Target, ubiquitin-fold modifier-conjugating enzyme 1: QYVENNKNADNDWFRLESNKEGTRWFGKCWYIHDLLKYEFALEFDIPVTYPSTAPEIAIPELDGKTAKMYRGGKICLTDHFKPLWARNVPKFGLAHLMALGLGPWLAVEIPDLITKGLIDHKEKHCTH

Starting design, a 94-residue minibinder: SEELRRILKSQVGFMQMTLSLIEGDREERKKAGGKEAEEPKKLIDGLQEIYAIQYKNTESLFEQYKRVMRAKGNMEIANMPFEERLLMLMRENQ

Backbone model:
Amino acid sequence: QYVENNKNADNDWFRLESNKEGTRWFGKCWYIHDLLKYEFALEFDIPVTYPSTAPEIAIPELDGKTAKMYRGGKICLTDHFKPLWARNVPKFGLAHLMALGLGPWLAVEIPDLITKGLIDHKEKHCTH
Amino acid sequence: SEELRRILKSQVGFMQMTLSLIEGDREERKKAGGKEAEEPKKLIDGLQEIYAIQYKNTESLFEQYKRVMRAKGNMEIANMPFEERLLMLMRENQ
């Protein structure tokens, strides 16, 4: 049920897969800065209380590199995200998690990490 | 550049999602006759902060797209204001 609610999140800046049960998700996301493409592996479990509780996304390779991250690489979304999610149960799904949570987090944190020299790009973005 | 165009379109879609949530919350407040709890006001402020981040990120992505289009000789897009492109993409997403 929850899997079908998330099909409309398809785009070129992330790709997700799950185990057979649909309870553990993993994938990749991309961020383009100064025409350079940065790639991050991400993972999350579907909580037992889903959709009442939003999944907590982890980006383990960034663990310890930003203050906006909990132990183990779990990203720290804005204070407004959890109340927003709770107000919109059960309409919010993985698409909203990406659009309203992960996307804004990347847009704030990744440029800062690049400026500090803490991450490198995966490939130069193609001009065609 | 097709990848950048697709990412831009999806980012504009996210901005439209955020605006729809803001508008829906404002309509609920109007129906309640202006009787407002502190929590609903804080949620609208939070959505506006998310929208501001989305806007700046989408604008930055469009500037990168313009650099690619300038290198390819497409000066119509290379010289296009962000607000004009944003409106075009919002209409296309409908």

The binder's first two helices lie across a helical face of the target, running from His80 to Val108, and reach the strands and loops around its Asp12, Ile32 and His125. All structures and binding effects here come from computational predictions of the complex, not from measurement. Each variant is compared with the reference, the best design up to that point.

## Position 89

What happens when binder Leu89, in helix 4 with no lasting target contact, changes to Met?

The variant scores level with the starting design, which stays the reference. Met89 also makes no lasting contact, probably explaining the tie.

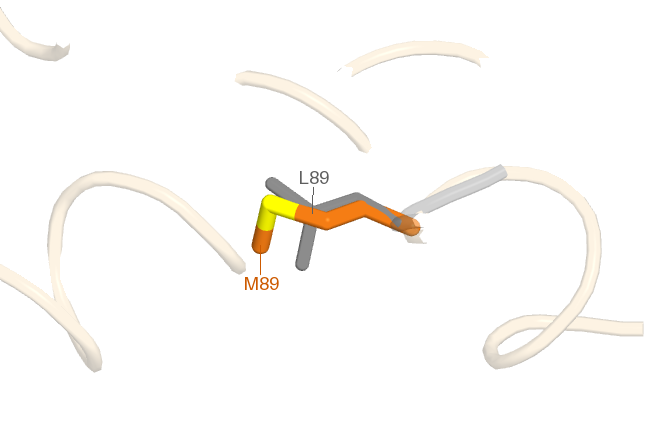
Leu89 to Met, with the old side chain gray and the new orange; target residues, blue in other close-ups, are too distant to appear. Here and below, any dashes link polar atoms that lie close in one sampled model; the text goes by what most predictions agree on, which may be fewer bonds.

## Positions 6, 25, 49 and 54

How does the binder fare with Arg6 to Glu, Asp25 to Glu, Glu49 to Ile and Gln54 to Lys? The first two original residues form salt bridges with target Asp12 and Arg87, and the others hydrogen-bond to target His80 and the Ala99 backbone.

Predicted affinity is far lower. Glu25 and Lys54 preserve their interactions, but Glu6 puts a negative charge beside Asp12, and Ile49 only grazes His80. Repulsion and the lost hydrogen bond are plausible causes, though neither is isolated.

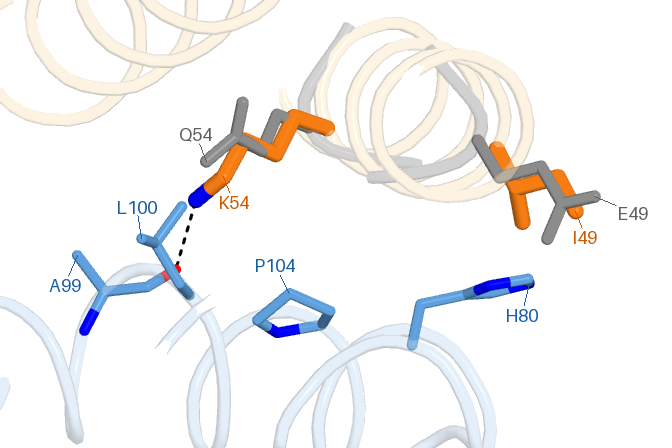
Gln54 to Lys and Glu49 to Ile, near target His80, Ala99 and Pro104.

## Positions 17, 43, 46 and 64

What about Met17 to Tyr, Leu43 to Phe, Gly46 to His and Gln64 to Trp? On the target, Met17 rests against His96, Ala99 and Leu100, and Leu43 against Pro83, Leu84 and Arg87. Gly46 skims His80, while Gln64 hydrogen-bonds to the backbone around Asp34.

This variant scores far below the reference. It cannot be placed reliably on the target, so its contacts are unknown; four bulkier side chains may overcrowd the interface.

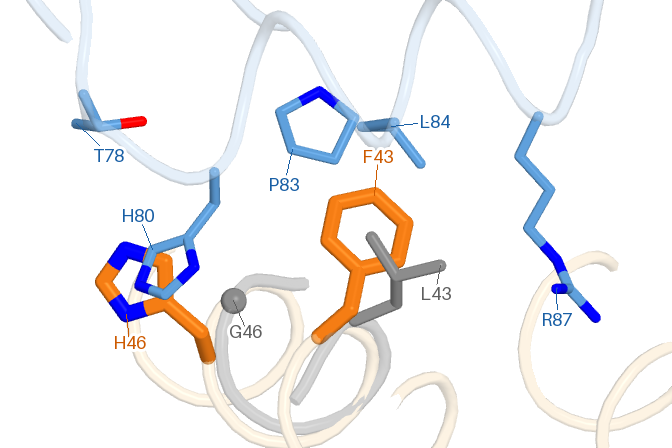
Leu43 to Phe and Gly46 to His, overlaid on the reference pose beside target His80, Pro83, Leu84 and Arg87.

## Positions 17 and 50

What follows from Met17 to Gln with Ile50 to Met? Met17 sits on the target's Ala99 and Leu100 patch, and Ile50 lightly brushes target Leu84, Leu100 and Pro104.

The pair is predicted to destabilize the complex severely. Met50 reaches Leu84, but Gln17 hardly meets the target, and binder Gln54 loses its hydrogen bond. A polar amide may suit this largely nonpolar patch poorly, although Met50 could share the blame.

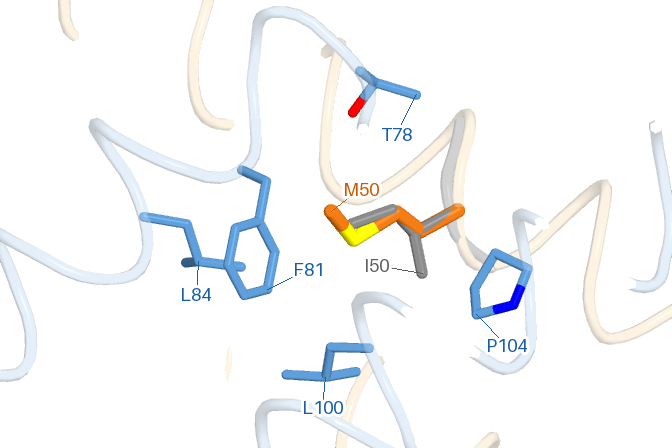
Ile50 to Met, among target Phe81, Leu84, Leu100 and Pro104.

## Position 11

Binder Gln11 makes only glancing contact with target Trp13. What does Gln11 to Tyr do?

Predicted affinity is higher, and this variant becomes the reference. Tyr11 lies against Trp13, probably giving the indole a broader packing surface. Binder Ile7 now reaches Trp13 too, and binder Glu28 gains a salt bridge with target Arg87.

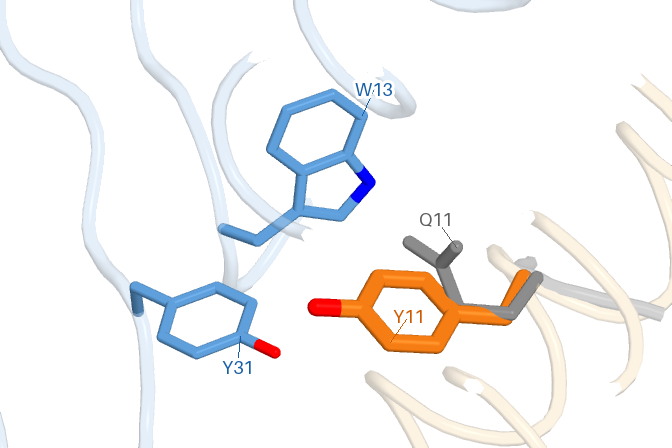
Gln11 to Tyr, beside target Trp13 and Tyr31.

## Position 64

How does Gln64 to His compare, given that the glutamine hydrogen-bonds to the backbone of target Ile32, Asp34 and Leu35?

It scores below the reference. His64 nestles against the same stretch but keeps only the bond to Asp34. The rigid ring probably matches these backbone groups less well than a flexible amide.

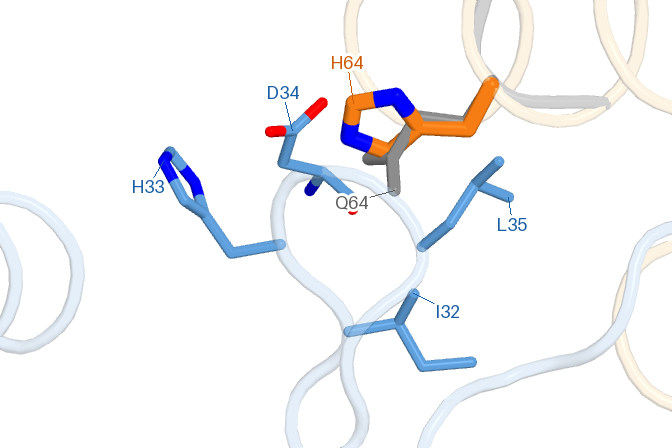
Gln64 to His, with target Ile32, His33, Asp34 and Leu35.

## Positions 11 and 21

What if Tyr11 to Gln accompanies Leu21 to Val? The outgoing residues lean on target Trp13 and Phe92, respectively.

Together they are predicted to destabilize the complex. Val21 still meets Phe92, whereas Gln11 scarcely reaches Trp13. Losing the ring is the likely cause, in line with the earlier single change at 11.

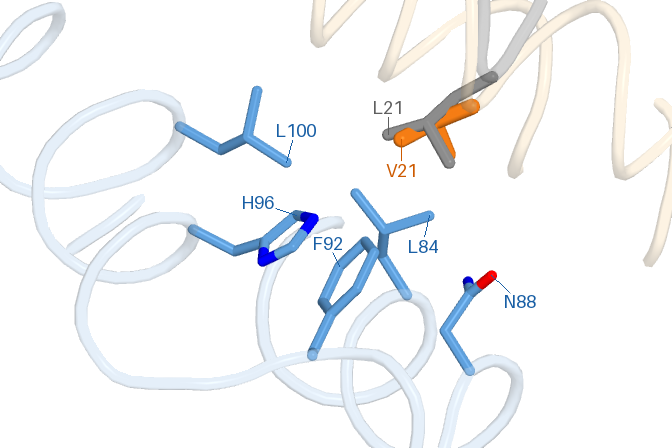
Leu21 to Val, near target Leu84, Phe92 and Leu100.

## Positions 14 and 85

What comes of Phe14 to Asn with Arg85 to Phe? Binder Phe14 touches the target's Trp13, Ala99 and its own Phe14, while Arg85, in helix 4, has no regular target partner.

The variant scores above the reference, and both changes carry forward. Asn14 touches only Ala99, Phe85 stays off the interface, and binder Met17 gains contact with target Leu100. A smaller residue at 14 may let the helix settle better, but the contacts give no clear explanation and neither change is tested alone.

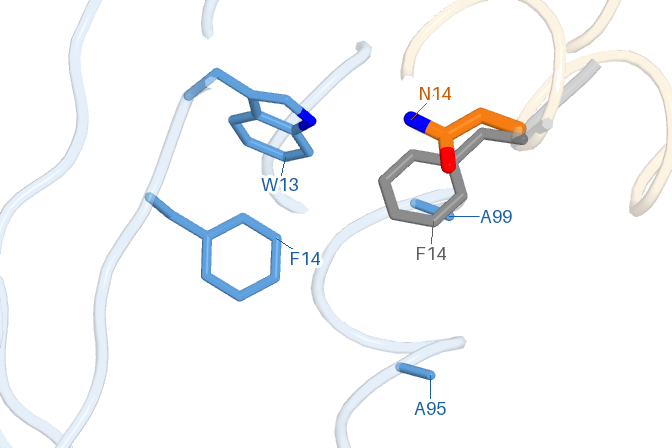
Binder Phe14 to Asn, facing target Trp13, Phe14, Ala95 and Ala99.

## Positions 43 and 61

Binder Leu43 contacts target Pro83 and Arg87, and Leu61 contacts target Ile32. How do Leu43 to Val and Leu61 to Ala perform?

Predicted affinity is about the same, so the reference stands. Val43 retains only Arg87 and Ala61 loses touch with the target, suggesting that the missing contacts are minor or offset elsewhere.

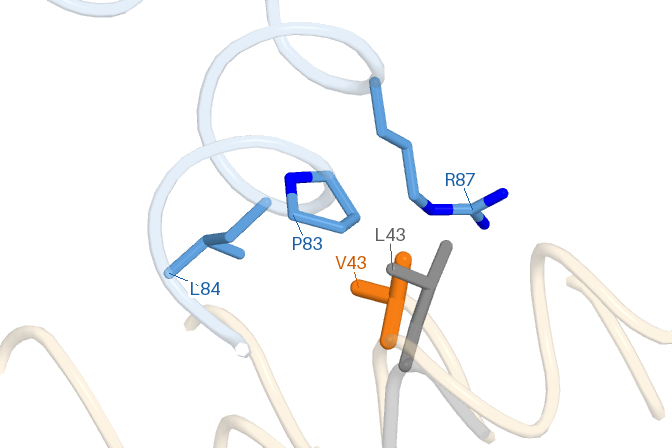
Leu43 to Val, by target Pro83, Leu84 and Arg87.

## Positions 41 and 71

What is the effect of Lys41 to Leu and Ala71 to Glu, at helix 2 positions without persistent target contacts?

The variant ties with the reference and is not kept. Neither new side chain engages the target, which probably accounts for the result.

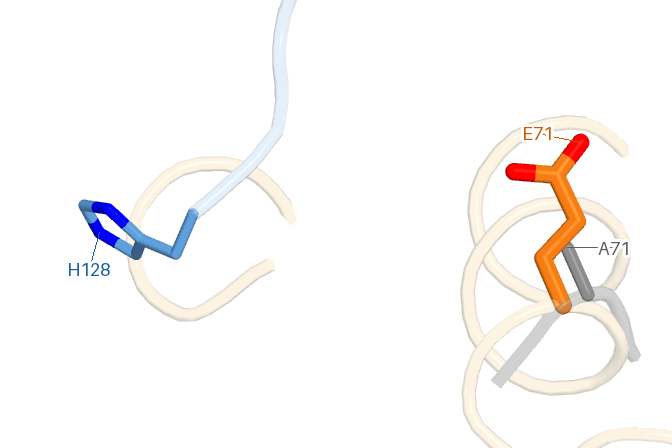
Ala71 to Glu, with target His128.

## Positions 3 and 14

How about Glu3 to Gln with Asn14 to Trp? Glu3 forms a salt bridge with target Lys37 and a hydrogen bond with target His125; Asn14 rests on target Ala99.

Predicted affinity is lower. Gln3 gives up both polar links and touches target Asp12 instead. Trp14 spreads over target Trp13, Ala99 and Gly103, while binder Tyr11 loses Trp13. Either the missing charge or crowding at 14 could be responsible.

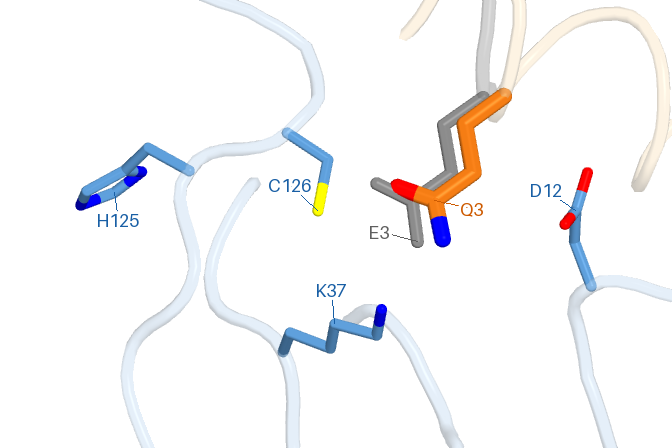
Glu3 to Gln, near target Asp12, Lys37 and His125.

## Positions 10 and 47

Where do Ser10 to Asn and Leu47 to Ile lead? Ser10 hydrogen-bonds to target Trp13, and Leu47 sits against target Leu84.

Predicted stability is essentially unchanged, and the reference stays. Asn10 touches target Asn11 and Trp13 and bonds to the Asp12 backbone, while Ile47 keeps Leu84. Both look like even exchanges.

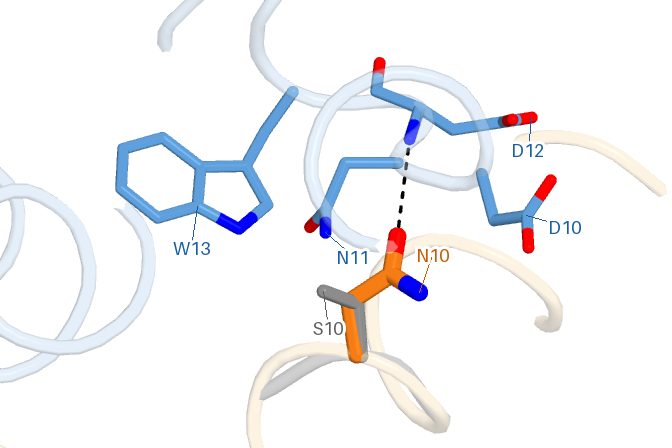
Ser10 to Asn, alongside target Asn11, Asp12 and Trp13.

## Position 57

Binder Asn57 hydrogen-bonds to target Tyr31 and touches target Ala107. What happens with Asn57 to Trp?

The change is predicted to destabilize the complex. Trp57 covers more of the target, including Trp13 and Gly103, but the bond to Tyr31 disappears, as does binder Ser10's bond to Trp13. The extra packing apparently fails to repay those losses.

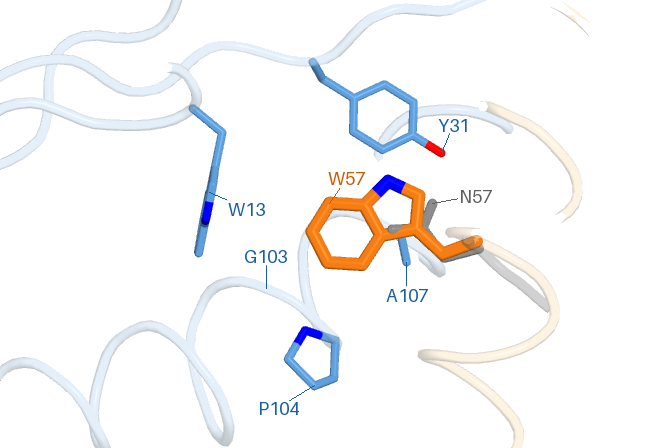
Asn57 to Trp, among target Trp13, Tyr31, Gly103 and Ala107.

## Positions 1, 14, 47 and 67

What results from Ser1 to Asn, Asn14 to Leu, Leu47 to Ala and Arg67 to Phe? The original residues meet target Thr127, Ala99, Leu84 and Asp34, respectively, the last through a salt bridge.

The combination scores below the reference. Asn1 and Ala47 lose their contacts, Leu14 adds target Trp13, and Phe67 trades the salt bridge for packing against target Leu35. Lost charge pairing and an uncovered Leu84 may both matter, but the effects cannot be separated.

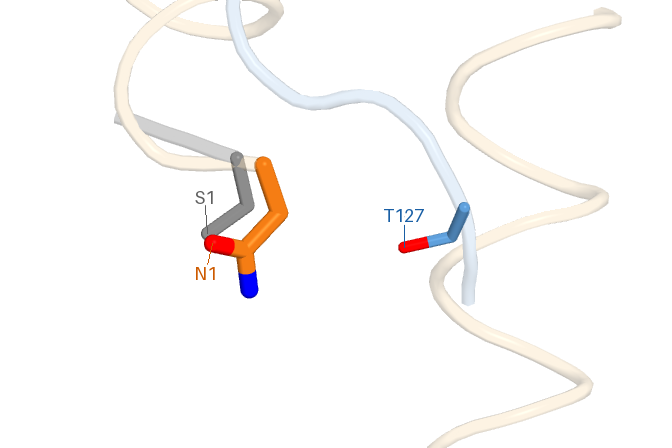
Ser1 to Asn, next to target Thr127.

## The ring at position 11

With binder Tyr11 lying against target Trp13, what does Tyr11 to Phe do?

It scores on a par with the reference, so Tyr11 stays. Phe11 also meets Trp13, suggesting that the ring matters more than the hydroxyl.

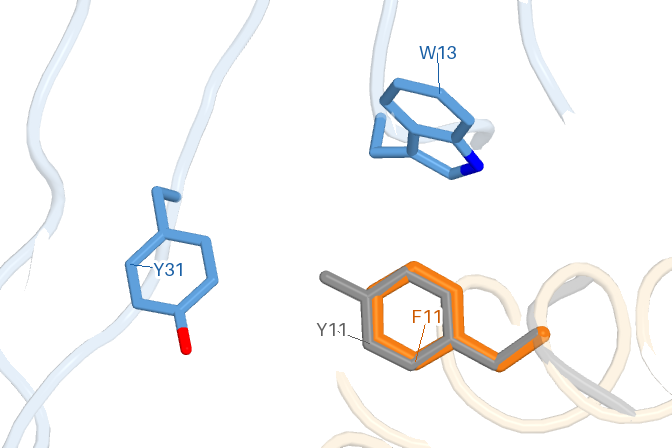
Tyr11 to Phe, beside target Trp13 and Tyr31.

## Positions 40, 43, 47 and 71

How do Pro40 to Leu, Leu43 to Ser, Leu47 to Ile and Ala71 to Glu fare together? Leu43 touches target Pro83 and Arg87, Leu47 touches target Leu84, and the other two lack stable contacts.

They are predicted to stabilize the complex, and all four enter the reference. Ser43 hydrogen-bonds to Arg87, Leu40 grazes it, Ile47 holds Leu84, and Glu71 remains free. The new bond may help, as may removing a proline from helix 2. Ile47 and Glu71 appear earlier in neutral variants, but no single change can be credited.

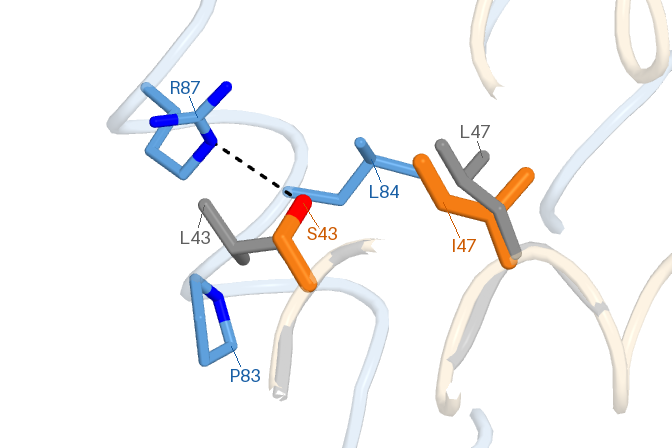
Leu43 to Ser and Leu47 to Ile, facing target Pro83, Leu84 and Arg87.

## Positions 25 and 43

What about Asp25 to Glu with Ser43 to Tyr? Both original residues engage target Arg87, by salt bridge and hydrogen bond respectively.

Predicted affinity barely moves, and neither change is adopted. Glu25 keeps the salt bridge, while Tyr43 covers target Pro83, Leu84 and Arg87 and hydrogen-bonds to Asn88, perhaps compensating for the serine's lost bond.

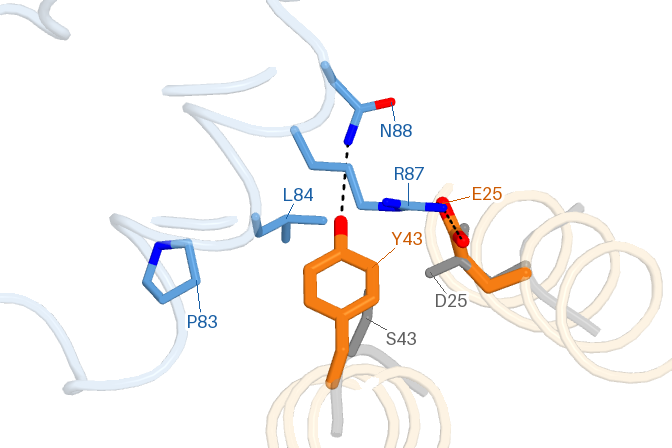
Ser43 to Tyr and Asp25 to Glu, with target Pro83, Leu84, Arg87 and Asn88.

## Positions 7 and 54

Binder Ile7 contacts target Asp12 and Ile32, and Gln54 bonds to the target's Ala99 backbone. What do Ile7 to Val and Gln54 to Ile bring?

The variant scores about even with the reference, which is retained. Val7 keeps only Asp12, and Ile54 exchanges the hydrogen bond for contact with target Pro104. That nonpolar packing may balance the losses.

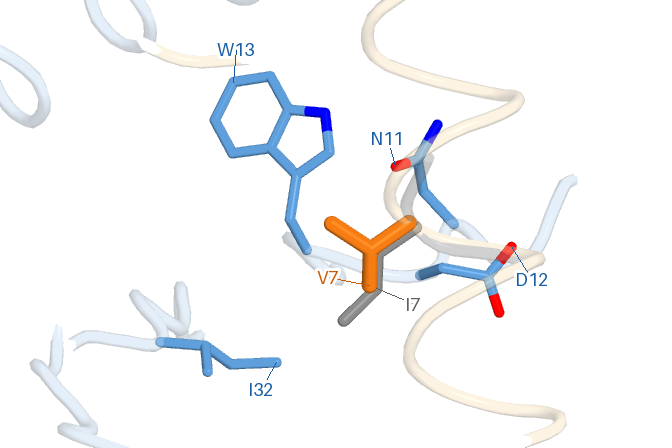
Ile7 to Val, near target Asp12, Trp13 and Ile32.

## What the predictions favor

The best design overall: SEELRRILKSYVGNMQMTLSLIEGDREERKKAGGKEAEELKKSIDGIQEIYAIQYKNTESLFEQYKRVMREKGNMEIANMPFEEFLLMLMRENQ

It carries Gln11 to Tyr, Phe14 to Asn, Pro40 to Leu, Leu43 to Ser, Leu47 to Ile, Ala71 to Glu and Arg85 to Phe. It scores far above the start, with a confidently predicted interface.

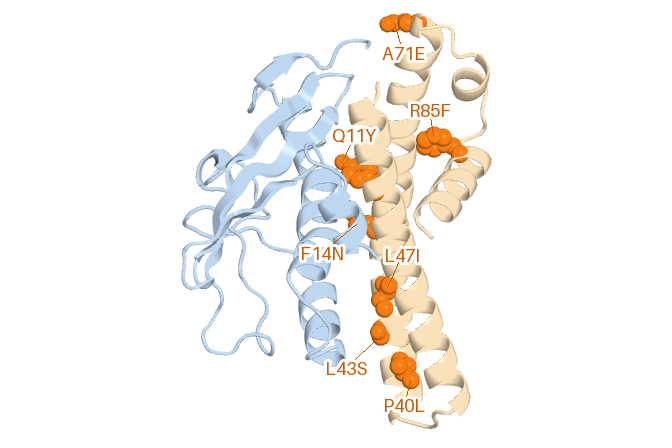
The final complex, with the target pale blue, the binder pale orange and side chains that differ from the start as orange spheres.

Single changes give the clearest guidance. The predictions favor an aromatic ring at binder position 11 against target Trp13, and hydrogen-bonding amides at 57 and 64 for target Tyr31 and the backbone around Asp34.

Combined changes suggest, less firmly, a small polar residue at binder position 14, methionine at 17 for the target's Ala99 and Leu100 patch, and leucine or isoleucine at 47 for target Leu84. They also support keeping charges complementary, with binder Glu3, Arg6, an acid at 25 and Arg67 facing target Lys37, Asp12, Arg87 and Asp34. Binder position 43 accepts varied side chains, with serine and tyrosine in the highest-scoring variants.

The choices to avoid, on these predictions, are an acid at binder position 6 beside target Asp12, rings in place of the amides at 57 and 64, and several bulky additions to the interface at once.